A protein surface that mixes charged side chains with small nonpolar patches sets a binder two tasks at once. It must cover the nonpolar groups, and it must compensate the polar ones for any water it displaces. The target here, an ArsR/SmtB family transcription factor from Actinoplanes, presented such a surface across its helices and adjoining strands.

The target sequence was: MPAARTRPVNPADCAADPAGPPLARIDAEQLARLFKALSDPTRLQILSVIEASATGEACVCDLTEPFNMTQPAISHHLRTLVDAGLLNRDKRGSWAWYSLVPDRVAFVRDLLPGSASQRAAA

The starting design, a minibinder of 77 residues, was: SPELAALQREYRHLKIHLQDEAYWQAVDDLGGLIDDDGGGIPAEVYAKYLEFFSPLAEEQLAPLRARVEALEAEEAA

A model of the two together, with the target as the first chain:
């Protein structure tokens, strides 16, 4: 009989991990805050609208129509994203403008191993 | 008309901007105490803050509202 067989799955074998230090505590805390802020479909849509804008930024007025939400609800989401470090809020004249924080996107990308093959192969 | 539509949009955008500023001020006045799971400051607290802030917002909105109304009257004639 051929010796080749599917190997049984052993829980002890699944516990083996590659060598390497765990995430530093401060980095894990920052990542947790980012994922908490990102764990909302409206906030993901807000980030998408800002990223897609021609100038890379939007005012609160550009964000209220697409979401059919109350003004305080939109402002709450924007405050949450700014406090998490995902957006900058910049006042120019009478208006507040919101834009993505560029190095925060890179920080999240570098910590997500699910895309490592695409990043390494590039 | 394109002129009226543009002016109406400017008024609406200024109003929304002033409301966003009032929200940020209200949260700052509460020391940044926002429960992420609770969806923001309590609605009744925000409503009272908007009532207090309303005269300051009106100073900025009234001139632009008057311009909208004047142009509406001209185009209706």
């Amino acid at each position: 009989m051929p010796a080749a067989r599917t190997r049984p799955v052993n829980p002890a074998d699944c516990a083996a991990d590659p060598a390497g230090p765990p995430l530093a505590r401060i980095d894990a805390e920052q990542l947790a805050r980012l994922f908490k802020a990102l764990s909302d479909p409206t906030r993901l849509q807000i980030l998408s609208v800002i990223e897609a804008s021609a100038t890379g930024e939007a005012c609160v007025c550009d964000l209220t129509e697409p979401f059919n939400m109350t003004q305080p609800a939109i402002s709450h989401h924007l405050r949450t994203l700014v406090d998490a470090g995902l957006l900058n809020r910049d006042k120019r004249g009478s208006w507040a403008w919101y834009s993505l924080v560029p190095d925060r996107v890179a920080f999240v990308r570098d910590l997500l191993p699910g895309s490592a093959s695409q990043r390494a192969a590039a | 008309s394109p002129e009226l539509a543009a002016l109406q949009r400017e008024y609406r955008h200024l109003k929304i901007h002033l409301q966003d500023e009032a929200y940020w001020q209200a949260v700052d006045d509460l020391g940044g105490l926002i429960d992420d799971d609770g969806g923001g400051i309590p609605a009744e607290v925000y409503a009272k803050y908007l009532e207090f802030f309303s005269p300051l917002a009106e100073e900025q909105l009234a001139p632009l509202r008057a311009r909208v109304e004047a142009l509406e009257a001209e185009e209706a004639a």

Computation, rather than measurement, supplied every structure and every judgment of whether a substitution helped binding, harmed it or left it alone. In the starting model, the binder's first helix lay along the site and made most of the contacts, with smaller contributions from the second helix and the loop between them. Each mutant was made from the best design so far, called the template, and was compared with it.

The first mutant changed Arg12 to Tyr in the binder's first helix, and against the template the computed outcome was flat for binding. The arginine had formed a salt bridge with target Glu65, whereas the tyrosine found no lasting partner. That ion pair apparently contributed little, as is common when water competes for both charges. The template kept its arginine.

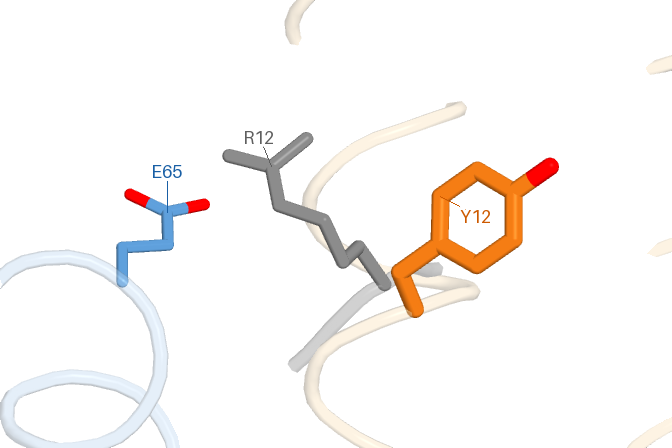
Binder Arg12 to Tyr beside target Glu65, with the old side chain in gray, the new one in orange and the target in blue. The close-ups each come from a single predicted structure, whose polar contacts are dashed; the text counts only contacts that most of the models share.

Asp36 to Glu, in the binder's loop, was expected to leave the stability of the complex unchanged. The aspartate had paired with target Arg43, while the glutamate, longer by one methylene group, only grazed target Lys36. The charge was conserved but the pairing was not, which suggested that this salt bridge was dispensable. The substitution was not retained.

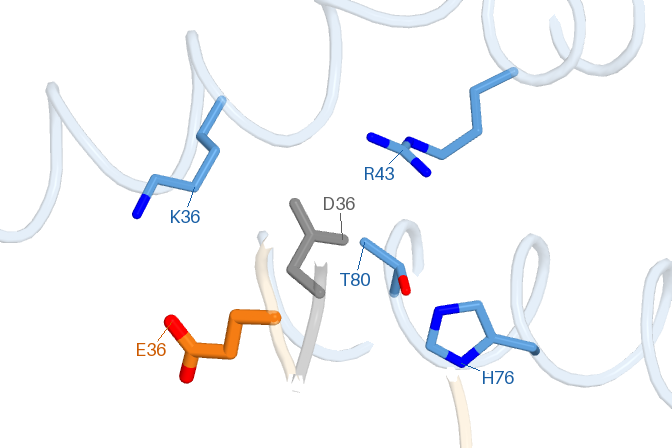
Binder Asp36 to Glu, with target Lys36, Arg43, His76 and Thr80.

When the binder took on Glu21 to Lys, its predicted engagement with the target was severely impaired. Glu21, on the first helix, had formed a salt bridge with target Lys91. The mutant could not be placed reliably on the target, so its contacts could not be read. A plausible cause was repulsion, since the substitution brought a positive charge toward target Lys91 and Arg89. The template stayed as it was.

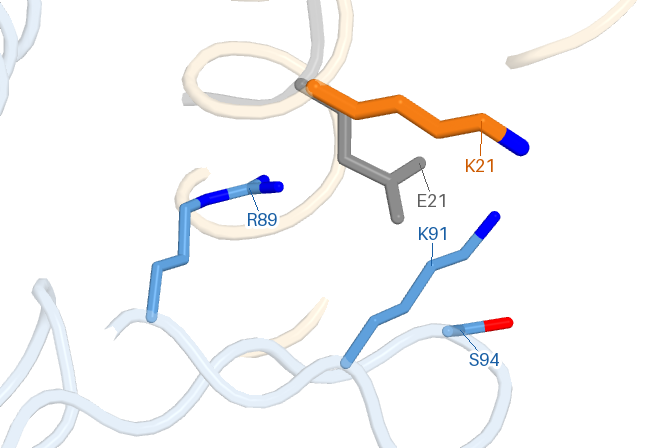
Binder Glu21 to Lys, with target Arg89, Lys91 and Ser94.

As a result of Ile16 to Thr, modelled affinity was neither gained nor lost. Both side chains rested against target Val60 and Cys61 from the first helix. Threonine, like isoleucine, branches at its beta carbon, and it probably offered enough of the same shape to cover this small patch despite its hydroxyl group. Isoleucine remained in the template.

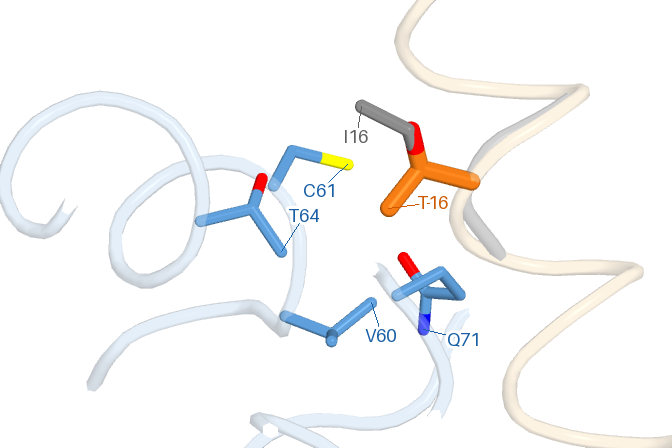
Binder Ile16 to Thr, with target Val60, Cys61, Thr64 and Gln71.

Once Asp20 was changed to Trp, the predicted interaction was badly undermined. From the first helix, the aspartate had lain against target Val60, hydrogen-bonded to target Ser75 and Tyr98, and formed a salt bridge with target Arg89. With tryptophan, no trustworthy arrangement of the complex emerged. An indole cannot stand in for a carboxylate in such a network, and it was probably also too large for the space. The mutant was discarded.

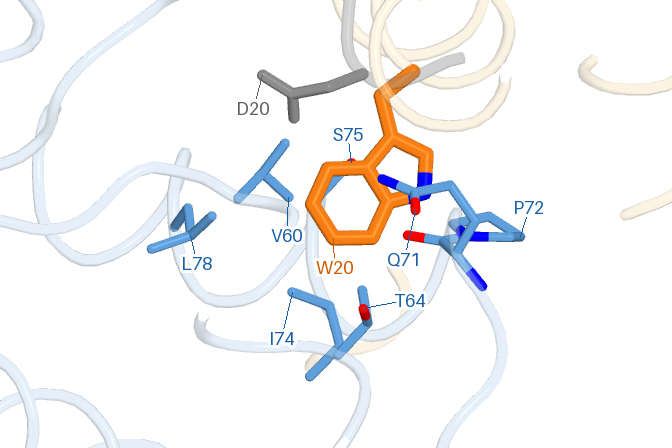
Binder Asp20 to Trp, with the mutant laid onto the template's pose among target Val60, Thr64, Gln71, Pro72, Ile74, Ser75 and Leu78.

Where Arg12 was changed to His, the binder's computed affinity was preserved. The shorter, largely neutral histidine only brushed target Glu65 in place of the salt bridge, and binder Leu14 also lost its contact with target Trp95. Together with the tyrosine mutant, this implied that position 12 did not need a positive charge. The template was left unaltered.

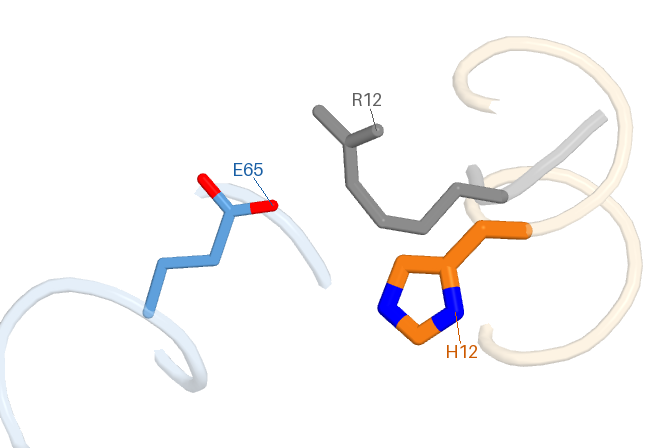
Binder Arg12 to His, with target Glu65.

Glu21 to Trp, compared with the template, was computed to be neutral for binding. The salt bridge to target Lys91 gave way to glancing contacts with that residue and target Arg89, and binder Arg12 lost its pairing with target Glu65. Although not adopted, this mutant clarified the lysine result. Because a bulky neutral residue was tolerated, the earlier damage more likely came from adding a positive charge than from removing the ion pair.

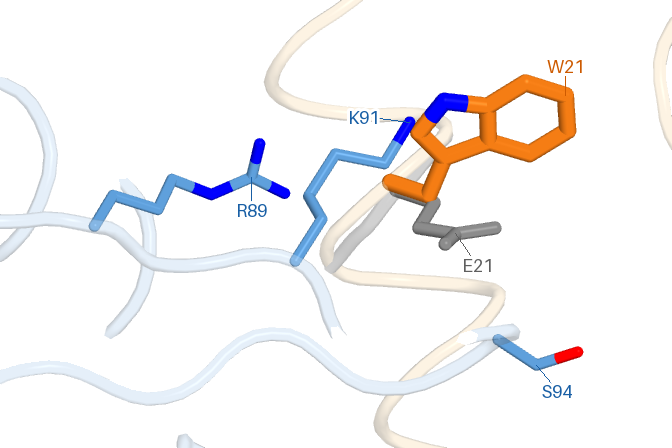
Binder Glu21 to Trp, with target Arg89, Lys91 and Ser94.

Val27 to Leu, on the binder's first helix, was expected to weaken the complex. Valine and leucine both lay against target Arg79, so the contacts alone did not explain the loss. Leucine reaches farther and branches at a different carbon, and it may have fitted less comfortably against the arginine. Valine was kept.

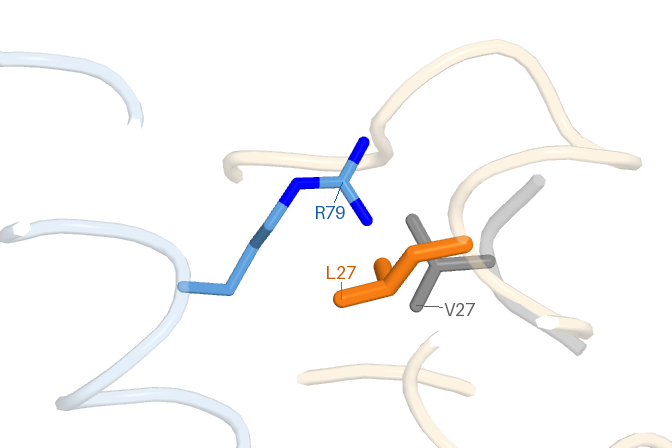
Binder Val27 to Leu, with target Arg79.

With Asp28 changed to Glu, the binder's modelled engagement was impaired. The aspartate, also on the first helix, had formed a salt bridge with target Arg79, but the glutamate made only marginal contact with it. Since the charge was the same, the likely fault was geometric, with the extra methylene group displacing the carboxylate from its pairing position. The template retained aspartate.

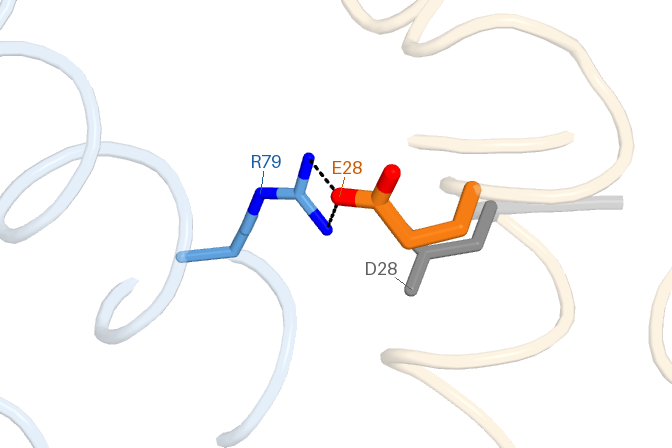
Binder Asp28 to Glu, with target Arg79.

As a result of His17 to Asn, predicted affinity toward the target was gained. From the first helix, histidine had hydrogen-bonded to the backbone of target Ser94 and Ala96 while pressing against both residues and target Trp95. Asparagine kept the backbone bonds and the contact with Trp95, but shed the other packing. The smaller amide may have satisfied the same backbone groups with less crowding. This mutant became the template.

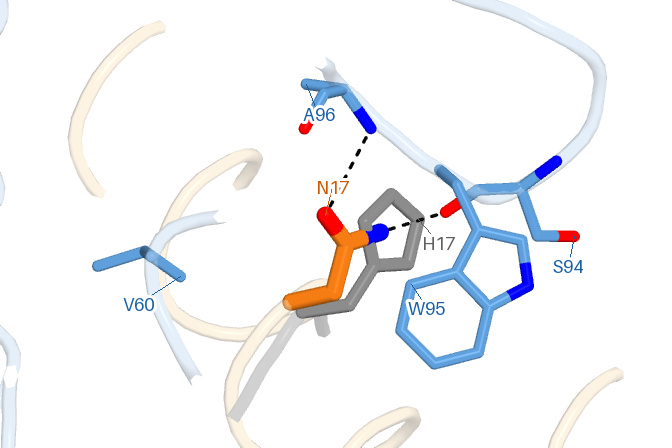
Binder His17 to Asn, with target Val60, Ser94, Trp95 and Ala96.

Once Trp24 was changed to Phe in the new template, the computed interaction was preserved. This first-helix tryptophan had packed against target Arg79, Val82, Arg89 and Tyr98 and hydrogen-bonded to Tyr98. Phenylalanine lost that bond and the Val82 contact, but kept the remaining packing and gained a backbone hydrogen bond with Arg79. An aromatic face therefore seemed to matter more than the indole nitrogen. Tryptophan stayed.

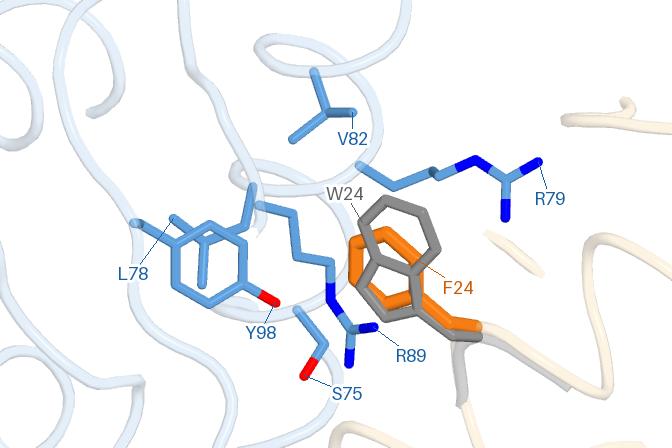
Binder Trp24 to Phe, with target Ser75, Leu78, Arg79, Val82, Arg89 and Tyr98.

Where Asp37 was changed to Glu in the binder's loop, predicted affinity held level. Neither residue made a persistent contact with the target, so the added length presumably had no pairing to disturb or improve. The substitution was not carried forward.

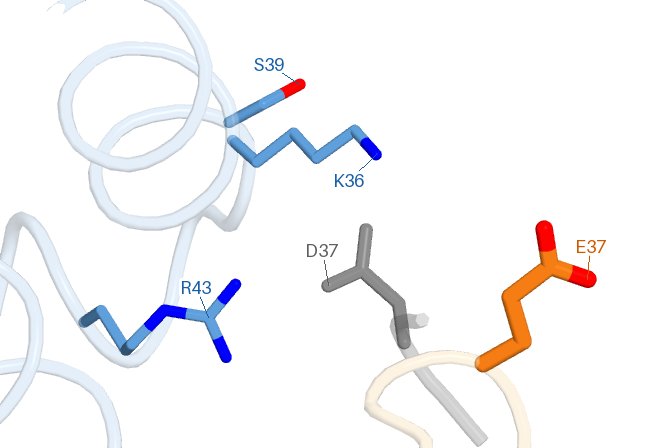
Binder Asp37 to Glu, with target Lys36, Ser39 and Arg43.

For Asp35 to Tyr, in the same loop, the computed outcome against the template was flat. The aspartate had no regular partner, and the tyrosine merely skimmed target Arg33, His76 and Asp83. Bringing a large ring near the surface was apparently of little value unless it settled there. The template did not change.

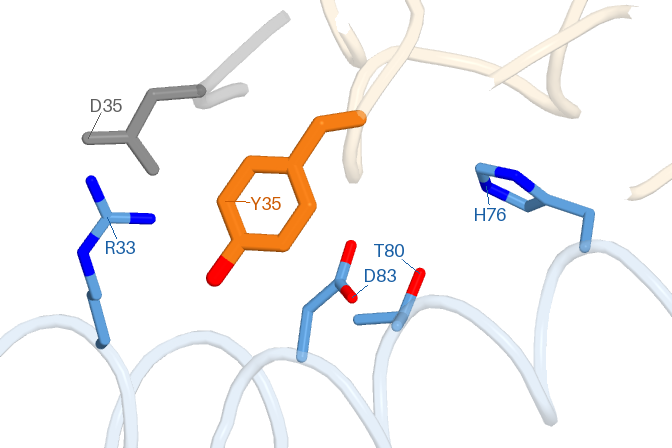
Binder Asp35 to Tyr, with the old binder laid onto the new pose near target Arg33, His76, Thr80 and Asp83.

Tyr46 to Glu, on the binder's second helix, was expected to strengthen the complex greatly. The tyrosine had hydrogen-bonded to target Gln71 and leaned on target Pro72, yet the glutamate held no stable contact at all. Elsewhere, binder Ile41 gained packing against target Pro72 and Ala73, and binder His13 gained a hydrogen bond to target Glu65. A backbone hydrogen bond between binder Gln19 and target Gln71 was lost, as was a hydrogen bond from binder Gln60 to target Ser94. Removing the ring may have let the loop bearing Ile41 settle onto the target, a reminder that a side chain can make contacts while obstructing better ones. This mutant, which also carried Asn17, became the template.

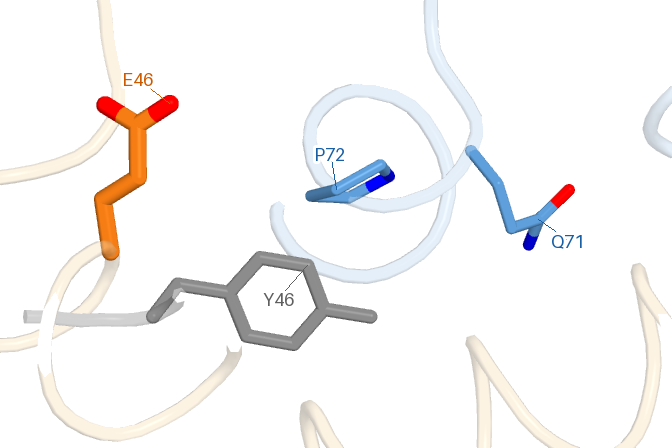
Binder Tyr46 to Glu, with target Gln71 and Pro72.

When the binder took on Leu71 to Lys, its engagement was predicted to be preserved. This position lay far along the second helix, where neither side chain engaged the target. The new positive charge was probably too distant to affect the interface, and leucine was retained.

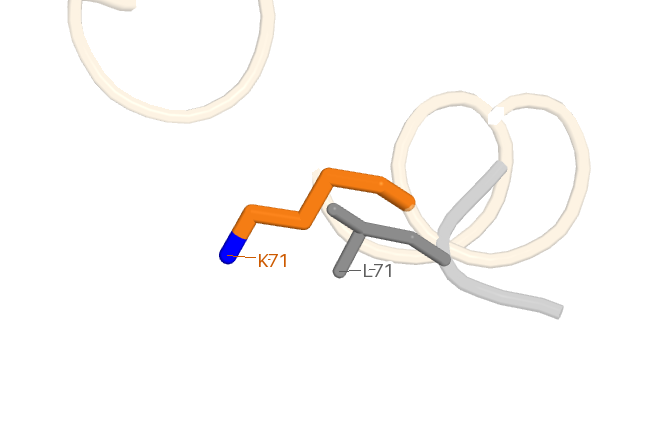
Binder Leu71 to Lys, with no target residue close enough to be drawn.

Following the substitution of Asp29 to Ala, modelled affinity neither rose nor fell. Although it lay on the first helix next to binder Asp28, this position made no sustained target contact in either form. Binder Asn17 lost its hydrogen bond to the backbone of target Ser94, evidently at little net cost. The template kept Asp29.

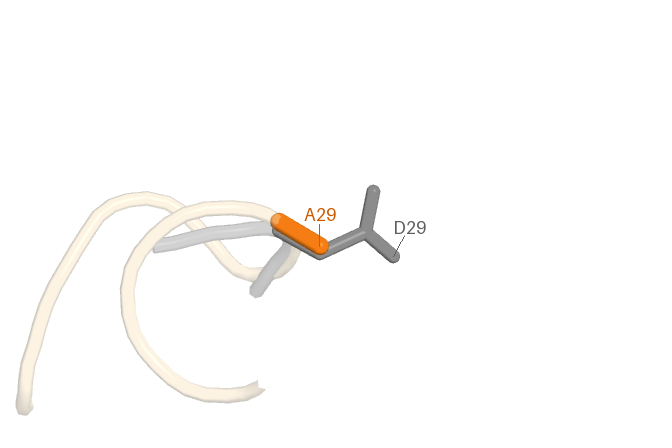
Binder Asp29 to Ala, with no target residue near enough to be shown.

Once Glu46 was changed to Asn, the predicted interaction remained as in the template. Like the glutamate, the asparagine formed no lasting contact with the target. The earlier gain at this second-helix position was thus more plausibly due to removing the tyrosine than to introducing a negative charge. Glutamate was kept.

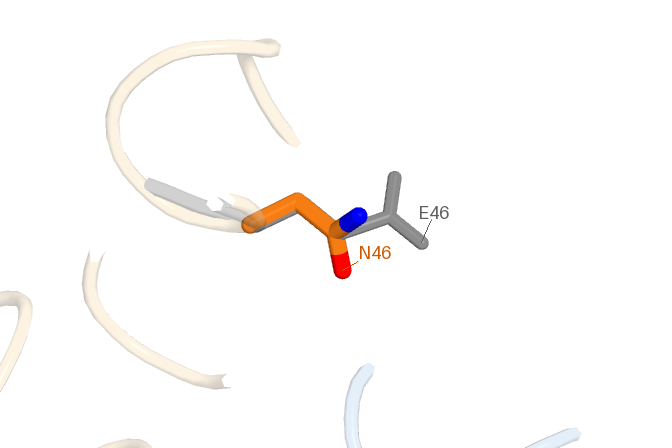
Binder Glu46 to Asn, with no target residue close enough to be drawn.

The best design overall carried two substitutions, His17 to Asn and Tyr46 to Glu. It was predicted to bind far better than the starting design, and its interface was modelled with confidence.

Its sequence was: SPELAALQREYRHLKINLQDEAYWQAVDDLGGLIDDDGGGIPAEVEAKYLEFFSPLAEEQLAPLRARVEALEAEEAA

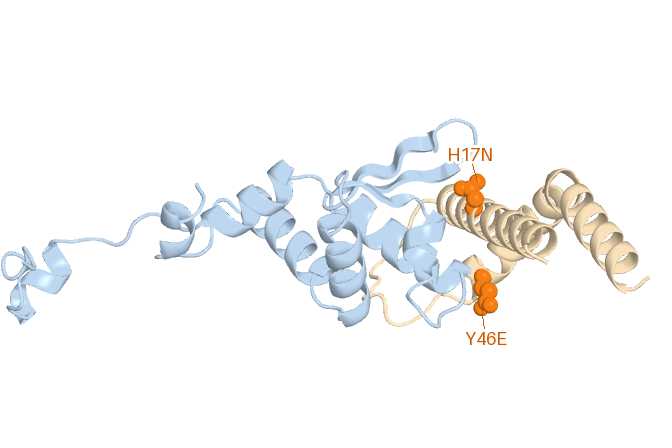
The whole final complex, with the target in pale blue, the binder in pale orange and the side chains that differ from the start as orange spheres.

Taken together, the predictions favored a binder whose first helix carried the interface with closely fitted side chains. They favored aspartate at position 20 amid target Ser75, Arg89 and Tyr98, and a small amide at 17 against the backbone of target Ser94 and Ala96. Around target Arg79, they accepted either aromatic ring tried at 24, but preferred valine to leucine at 27 and aspartate to glutamate at 28. Either beta-branched residue tried at 16 served to cover target Val60 and Cys61. At 46 they favored a polar residue smaller than tyrosine, with binder Ile41 lying against target Pro72 and Ala73. Binder His13, Tyr23, Leu33 and Tyr49 also contacted the target in the final model, although their preferences went untested.

Binder positions 12, 29, 35, 36, 37 and 71 tolerated the substitutions tried without benefiting from them. The changes to avoid, on these predictions, were a positive charge at 21 facing target Arg89 and Lys91, a bulky ring in place of the carboxylate at 20, longer side chains at 27 and 28, and a return to tyrosine at 46.